Mutating a minibinder against a DUF488 domain-containing protein

The starting design was a 90-residue minibinder that sat with one strand paired against its target and a helix lying across a hydrophobic patch. The target was a DUF488 domain-containing protein from the Microgenomates group. All structures and binding outcomes here were predicted from modelled interfaces, not measured.

Target sequence: MVKTKSVQKPANKDDGIRICIMRRIKPKFEFDIWMPTLAPSTKLLKEYHDKKISWSKFEEKFKENVLRKQTEYLDILINIAKKNTITLLCWEETPEKCHRRLVTEKLKKMNPRIKTCIL

Starting binder: NLELKLKIPADGSTVEILFPELGVRIEAKVEELEDDDGNPFYRAFLPIFKIDGDNPIPLNVLVSVKDGEAVFSDNQLEFIKETVLWFARQ

A model of the two together, with the target as the first chain:
């Protein structure tokens, strides 16, 4: 099963294996695995935060530049999720404008049998 | 901090992770990192090889320190084990 969650929310036993997909981390963040290869680039984050691109354009660039290219890491996540609950962690409080949702949707497309819970 | 002076490899020392049931040994390089507030924390870099290639796929694990030693959780060890097994099958 693949879950998503804000790293700002408390860790729960039901999260299973906690996987941080942010480019920057802090010791106070609780997670098991750090996978920054599935994070947006610094340039892409800056373009979005500086309002040079819309969320729709950010989403398109993230899919093209990260999700299409990082298939080995996506395959690793699919494999672990067959036997374990995993939780993908980003900063944003909600998933609508967060790459954790985009990664999870890609995993579901790659293996439709995987259960997902996007929070 | 006294715990940081004892045995923690601030300069990229290695820790061996053993999976005897698989006959696999992984040498993890442990690095000291610094957060934005100047506090230390530790990362293990684990090279995991593809079956048909020599280029490792790096995994990053945030390690706990106990008695000056790096400590891996059951979740971390499960992730590493299943990833090694998956690559061995490819």
């Amino acid at each position: 099963m693949v879950k998503t969650k804000s790293v700002q929310k408390p860790a729960n036993k039901d999260d299973g294996i906690r996987i941080c997909i942010m480019r920057r981390i802090k010791p106070k963040f609780e997670f098991d695995i750090w996978m920054p290869t599935l994070a947006p680039s610094t340039k892409l984050l800056k373009e979005y935060h500086d309002k040079k691109i819309s969320w729709s354009k950010f989403e398109e660039k993230f899919k093209e530049n990260v999700l299409r290219k990082q298939t080995e890491y996506l395959d690793i996540l699919i494999n672990i999720a067959k036997k374990n609950t995993i939780t993908l962690l980003c900063w944003e409080e909600t998933p609508e404008k967060c790459h954790r949702r985009l990664v999870t949707e890609k995993l579901k497309k790659m293996n439709p049998r995987i259960k997902t819970c996007i929070l | 901090n006294l715990e940081l002076k004892l045995k923690i490899p601030a300069d990229g020392s290695t820790v061996e992770i053993l999976f005897p049931e698989l006959g696999v040994r992984i040498e993890a390089k442990v690095e000291e990192l610094e957060d934005d507030d100047g506090n230390p924390f530790y990362r293990a870099f684990l090279p995991i090889f593809k079956i048909d290639g020599d280029n490792p796929i790096p995994l990053n694990v945030l390690v706990s320190v106990k008695d000056g030693e790096a400590v891996f959780s059951d979740n971390q060890l499960e992730f590493i084990k299943e990833t090694v097994l998956w690559f061995a099958r490819q």

The binder's fifth strand made a backbone hydrogen bond from N60 to target W34, while F41 on its third strand rested on target I25 and P27. Along the binder's helix, F79, T83, W86 and F87 met the target helix that carries I76 and I80.

The first mutant, L to S at position 59 in a binder loop, was predicted to impair binding. The leucine had only grazed target M35, and serine just brushed W34, M35 and Y73. Contacts shifted elsewhere, with binder P58 trading its backbone hydrogen bond to target Y73 for packing, so the leucine may have helped shape the loop. The starting design remained the baseline, the best design so far and the parent of each new mutant.

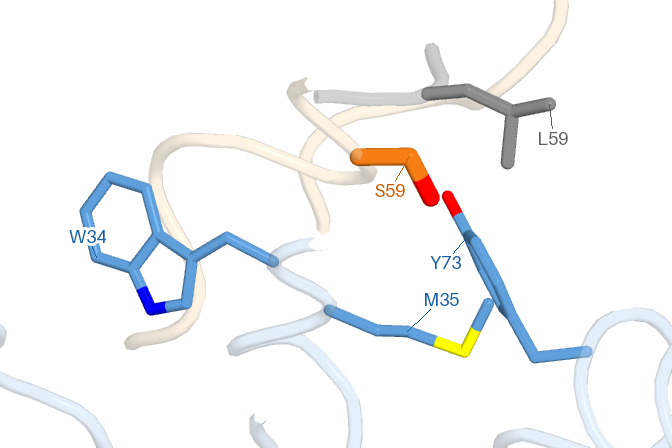
L to S at position 59, with the old side chain in gray, the new one in orange and target W34, M35 and Y73 in blue. In every panel, a dashed line is a polar contact in that particular model; the text goes by what most predictions agree on, which may be fewer bonds.

With F to S at position 79, in the binder's helix, the modelled interaction got much weaker. The phenylalanine had filled a hydrophobic pocket lined by target I17, I19, I33, I76, L77 and I80. The mutant could not be placed reliably on the target, plausibly because a small polar side chain would leave that pocket empty.

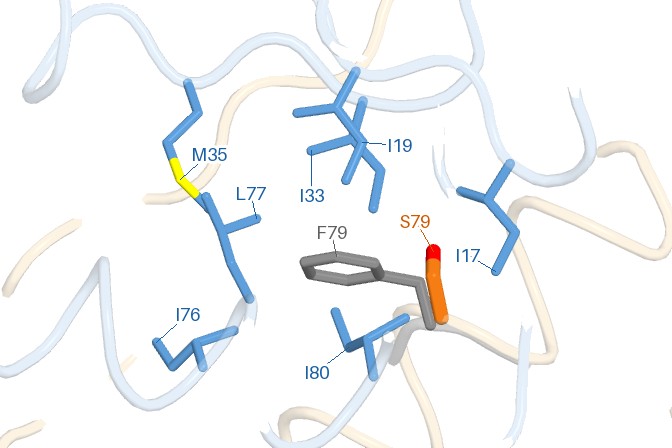
F to S at position 79, among target I17, I19, I33, I76, L77 and I80.

F to R at position 79 was predicted to impair binding severely. No dependable bound arrangement emerged. Arginine has plenty of length, but it would bring a charge among the aliphatic side chains that had surrounded the ring.

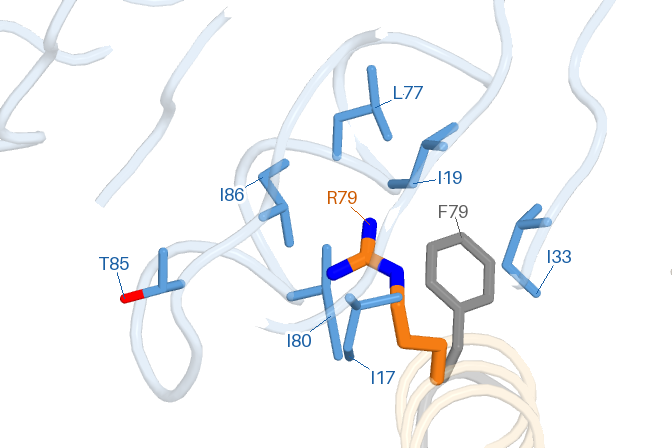
F to R at position 79, shown with target I17, I19, I33, L77 and I80.

Changing Q to Y at position 76, earlier in the same helix, made the modelled interaction far weaker. The glutamine had rested against target D32 and hydrogen bonded to its backbone. With tyrosine the binder's placement became uncertain, perhaps because a rigid ring could neither fit there nor reproduce that bond.

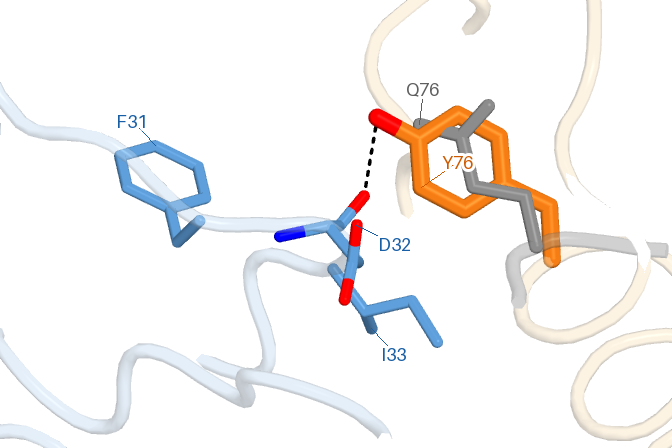
Q to Y at position 76, beside target F31, D32 and I33.

Q to K at position 76 brought a large loss in predicted binding. Lysine formed a salt bridge with target D32 but gave up the hydrogen bond to its backbone. The binder shifted, gaining strand contacts while losing hydrogen bonds from S73 to target D32 and from N75 to target G16. Charge pairing apparently could not replace the geometry of the glutamine amide.

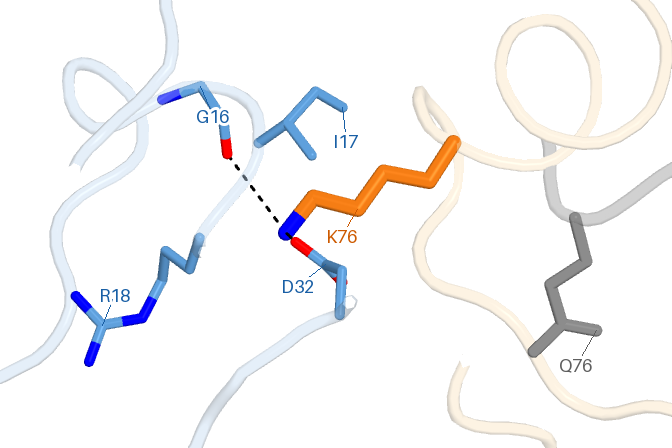
Q to K at position 76, near target G16, I17, R18 and D32.

For F to H at position 79, the modelled interaction was much weaker, and no trustworthy complex was found. Histidine kept a flat ring but was smaller and more polar, which suggests that the isoleucine-rich pocket needed hydrophobicity as well as shape.

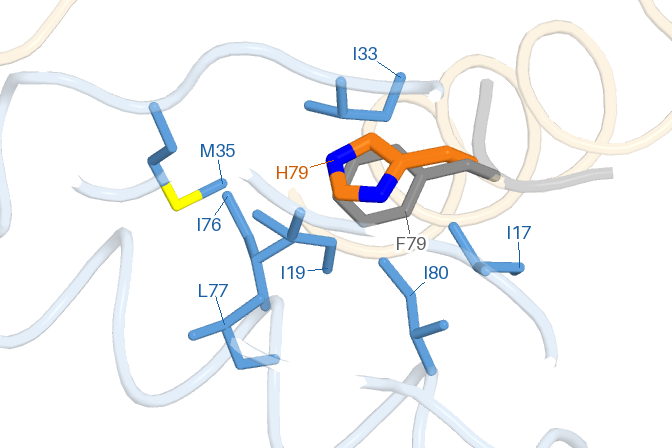
F to H at position 79, surrounded by target I17, I19, I33, M35, L77 and I80.

F to D at position 79 was expected to impair binding greatly. The model gave no clear placement for this mutant. Burying a carboxylate where the phenyl ring had been would probably strip away its water with nothing to compensate.

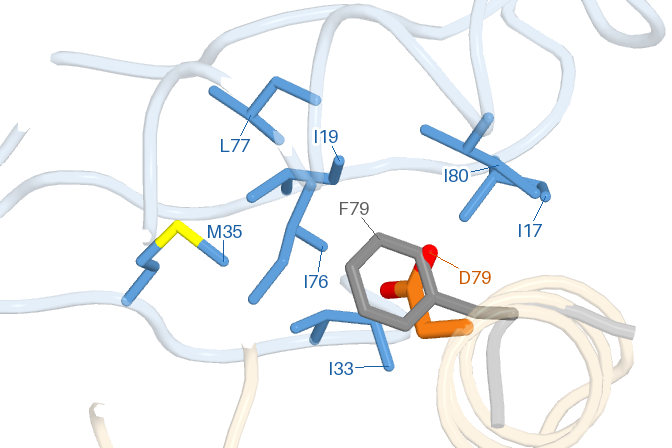
F to D at position 79, with target I17, I19, I33, I76, L77 and I80.

Mutating F to N at position 79 sharply weakened the modelled interaction and left the binding mode unresolved. Asparagine is neutral, so charge alone could not explain the losses at this position. The likelier common cause was the removal of a large nonpolar side chain from the pocket.

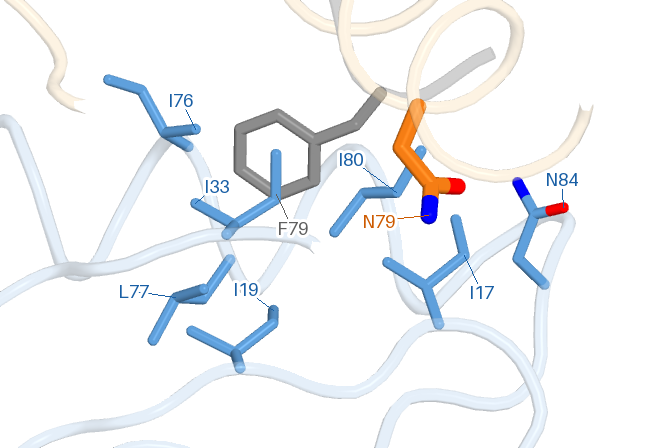
F to N at position 79, alongside target I17, I19, I33, I76, L77 and I80.

On the binder's third strand, F to E at position 41 was predicted to impair binding heavily. The ring had covered I25 and P27 in a target loop, whereas glutamate hardly reached P27. The salt bridge from binder D36 to target K26 also disappeared. A charged group seemed a poor match for this nonpolar patch.

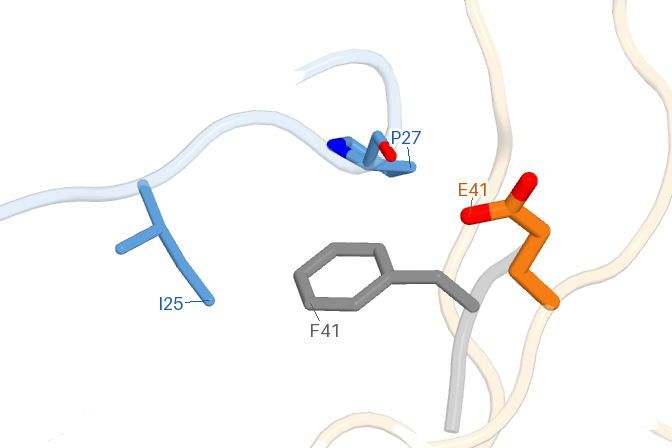
F to E at position 41, next to target I25 and P27.

F to I at position 41 weakened the modelled interaction, though less than glutamate had. Isoleucine held on to target P27 but lost I25, and the bridge from binder D36 to target K26 went as well. Staying hydrophobic probably helped without matching the reach of the ring.

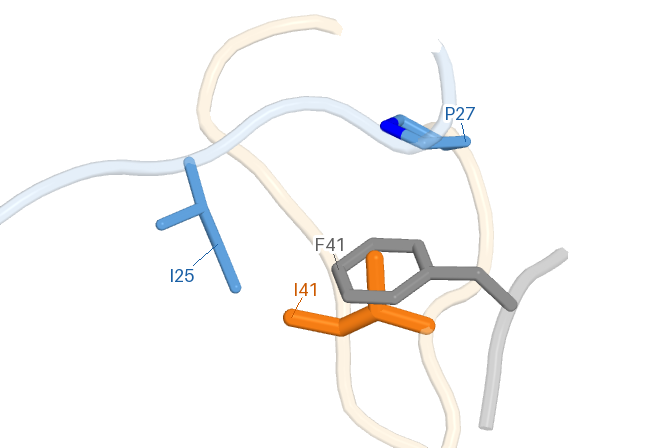
F to I at position 41, facing target I25 and P27.

With L to E at position 62, on the binder's fifth strand, predicted binding declined. Both side chains lay against target F31, so the contacts did not explain the difference. The cost of holding a charge beside an aromatic ring is one possibility.

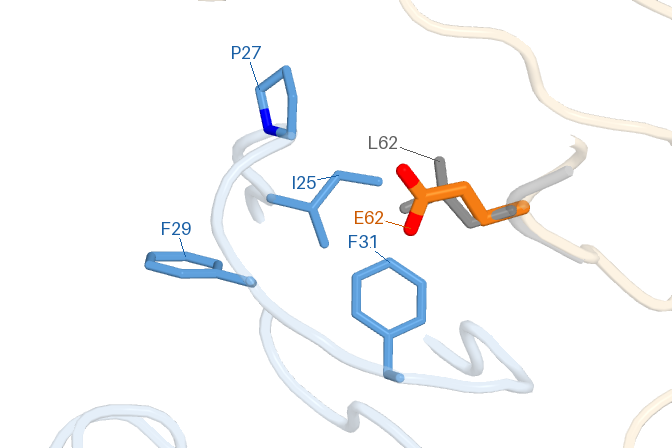
L to E at position 62, near target I25, P27, F29 and F31.

T to D at position 83, in the binder's helix, made the modelled interaction far weaker. Threonine had leaned on target I76, while the aspartate mutant had no reliable position on the target. Aspartate would press a charge against that isoleucine and is also a poor helix former, and either could have contributed.

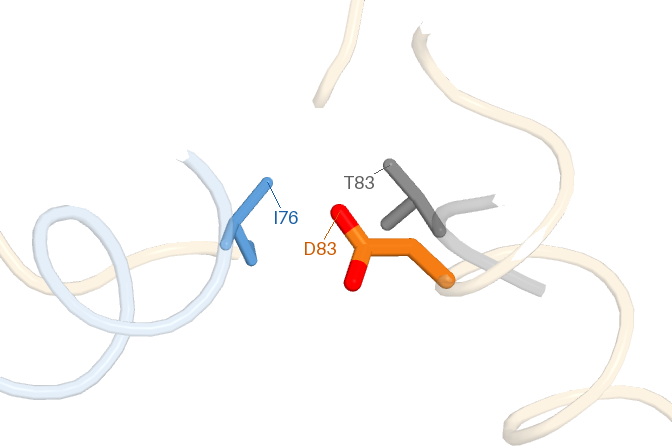
T to D at position 83, opposite target I76.

T to V at position 83 was predicted to improve binding, and this mutant became the baseline. Valine replaces the threonine hydroxyl with a methyl group, which may have suited the nonpolar surroundings, although it touched target I76 and I80 only lightly. Elsewhere, binder D36 switched its salt bridge from target K26 to R24, binder D37 picked up K26, and binder N39 met target P27. Binder S73 lost its hydrogen bond to target D32, and F79 its contact with target I76, so the gain could not be traced to tighter local packing.

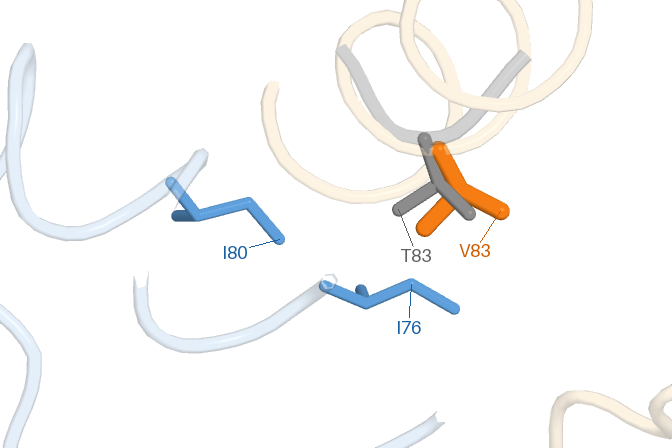
T to V at position 83, beside target I76 and I80.

On the baseline carrying V83, F to I at position 41 made the modelled interaction much weaker. Here the phenylalanine had reached target W34 as well as I25 and P27, and isoleucine lost W34. Hydrogen bonds from binder N60 and L62 to the backbone of target W34 and D32 also went, suggesting that the ring helped keep the fifth strand seated.

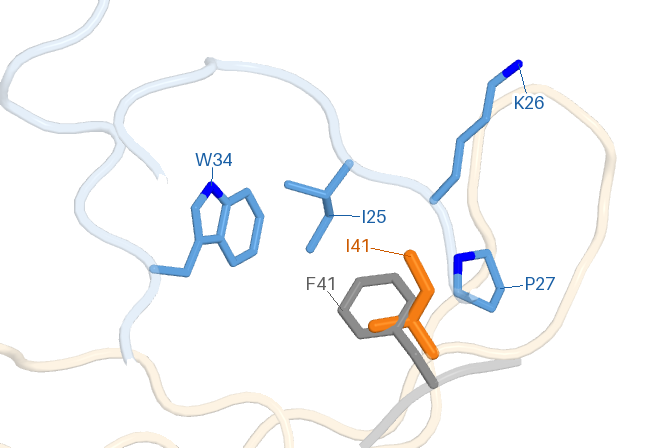
F to I at position 41, with target I25, K26, P27 and W34.

L to Y at position 62 was predicted to impair binding substantially. Tyrosine kept the contact with target F31 and added I25, but the backbone hydrogen bond to target D32 was lost. So were the links from binder D36, D37 and N39 to target R24, K26 and P27. The larger ring may have crowded that target loop.

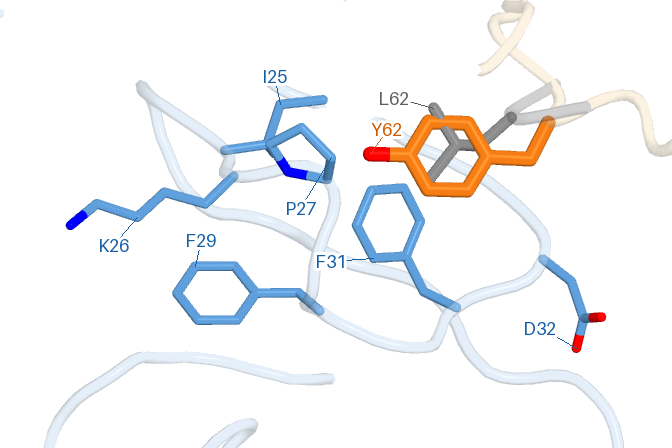
L to Y at position 62, among target I25, K26, P27, F29, F31 and D32.

N to L at position 75, near the start of the binder's helix, left predicted binding essentially unchanged. Asparagine had hydrogen bonded to target D32 and the backbone of G16, while leucine kept only the packing against I17. Those bonds may have been worth little, or the nonpolar contact may have offset their loss. The mutation was not carried forward.

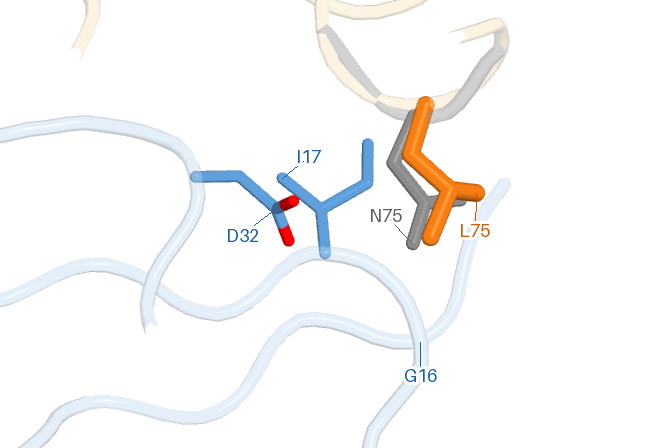
N to L at position 75, next to target G16, I17 and D32.

With R to I at position 43, on the binder's third strand, the modelled interaction got stronger. Arginine had lain against target W34, and isoleucine contacted both W34 and I25. A branched hydrophobic residue suits a strand and probably fitted this patch better, even though binder I57 lost its contacts with target E72 and Y73, and P58 its hydrogen bond to Y73. I43 joined V83 in the baseline.

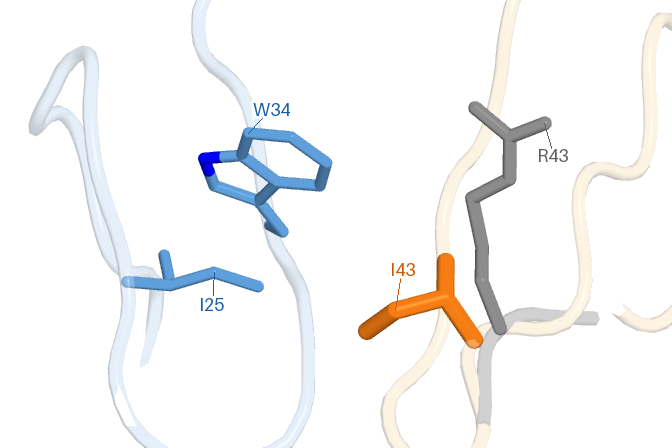
R to I at position 43, alongside target I25 and W34.

F to K at position 87, late in the binder's helix, was predicted to impair binding. On this baseline neither residue kept a steady contact with the target, and the mutant even added packing from binder F49 and I51 to target I76 and Y73. The contacts did not explain the loss, though the ring might have supported the binder's own fold.

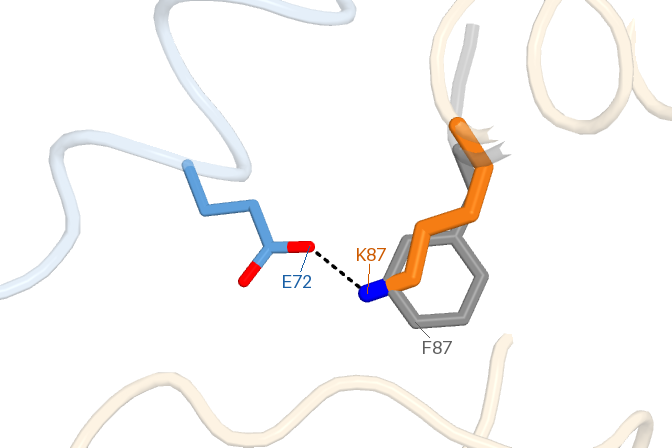
F to K at position 87, shown with target E72.

After L to A at position 62, the modelled interaction stayed about the same, and the baseline kept its leucine. Alanine preserved both the contact with target F31 and the backbone hydrogen bond to D32, although binder I43 lost touch with target W34. Taken with glutamate and tyrosine, this suggested that the position tolerated a small nonpolar residue better than negative charge or extra bulk.

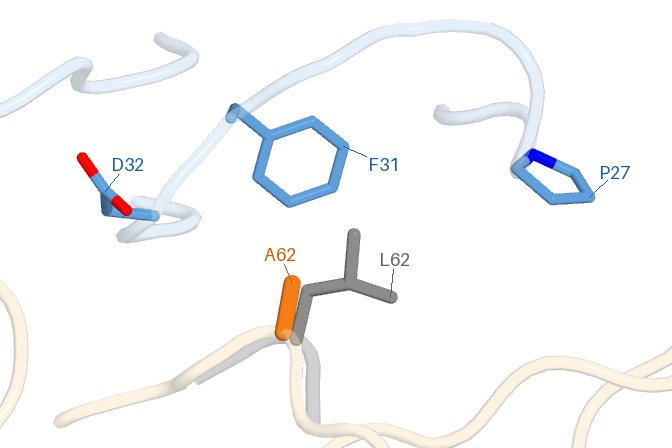
L to A at position 62, near target P27, F31 and D32.

The best design carried T to V at position 83 and R to I at position 43. Its interface was modelled with confidence, and its predicted binding was far better than that of the starting design.

Final binder: NLELKLKIPADGSTVEILFPELGVRIEAKVEELEDDDGNPFYIAFLPIFKIDGDNPIPLNVLVSVKDGEAVFSDNQLEFIKEVVLWFARQ

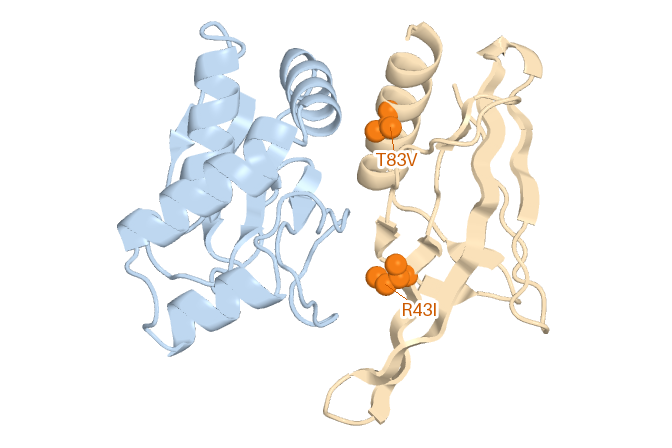
The final complex, with the target in pale blue, the binder in pale orange and the mutated side chains I43 and V83 as orange spheres.

For this target, the predictions favored hydrophobic anchors around a strand whose backbone, at binder N60 and L62, paired with target W34 and D32. In the binder's helix they favored phenylalanine at 79 for the isoleucine-rich pocket, a small nonpolar valine at 83 against target I76, and glutamine at 76 to bond with the backbone of target D32. On the sheet they favored an aromatic ring at 41 and isoleucine at 43, together covering target I25, P27 and W34. Binder position 75 accepted asparagine or leucine, and 62 accepted leucine or alanine. The changes to avoid were polar or charged residues at 79, acidic ones at 41, 62 or 83, isoleucine at 41, tyrosine at 62 or 76, and lysine at 76. The predictions also favored keeping binder L59 and F87 over the polar replacements tried, despite how little those residues touched the target.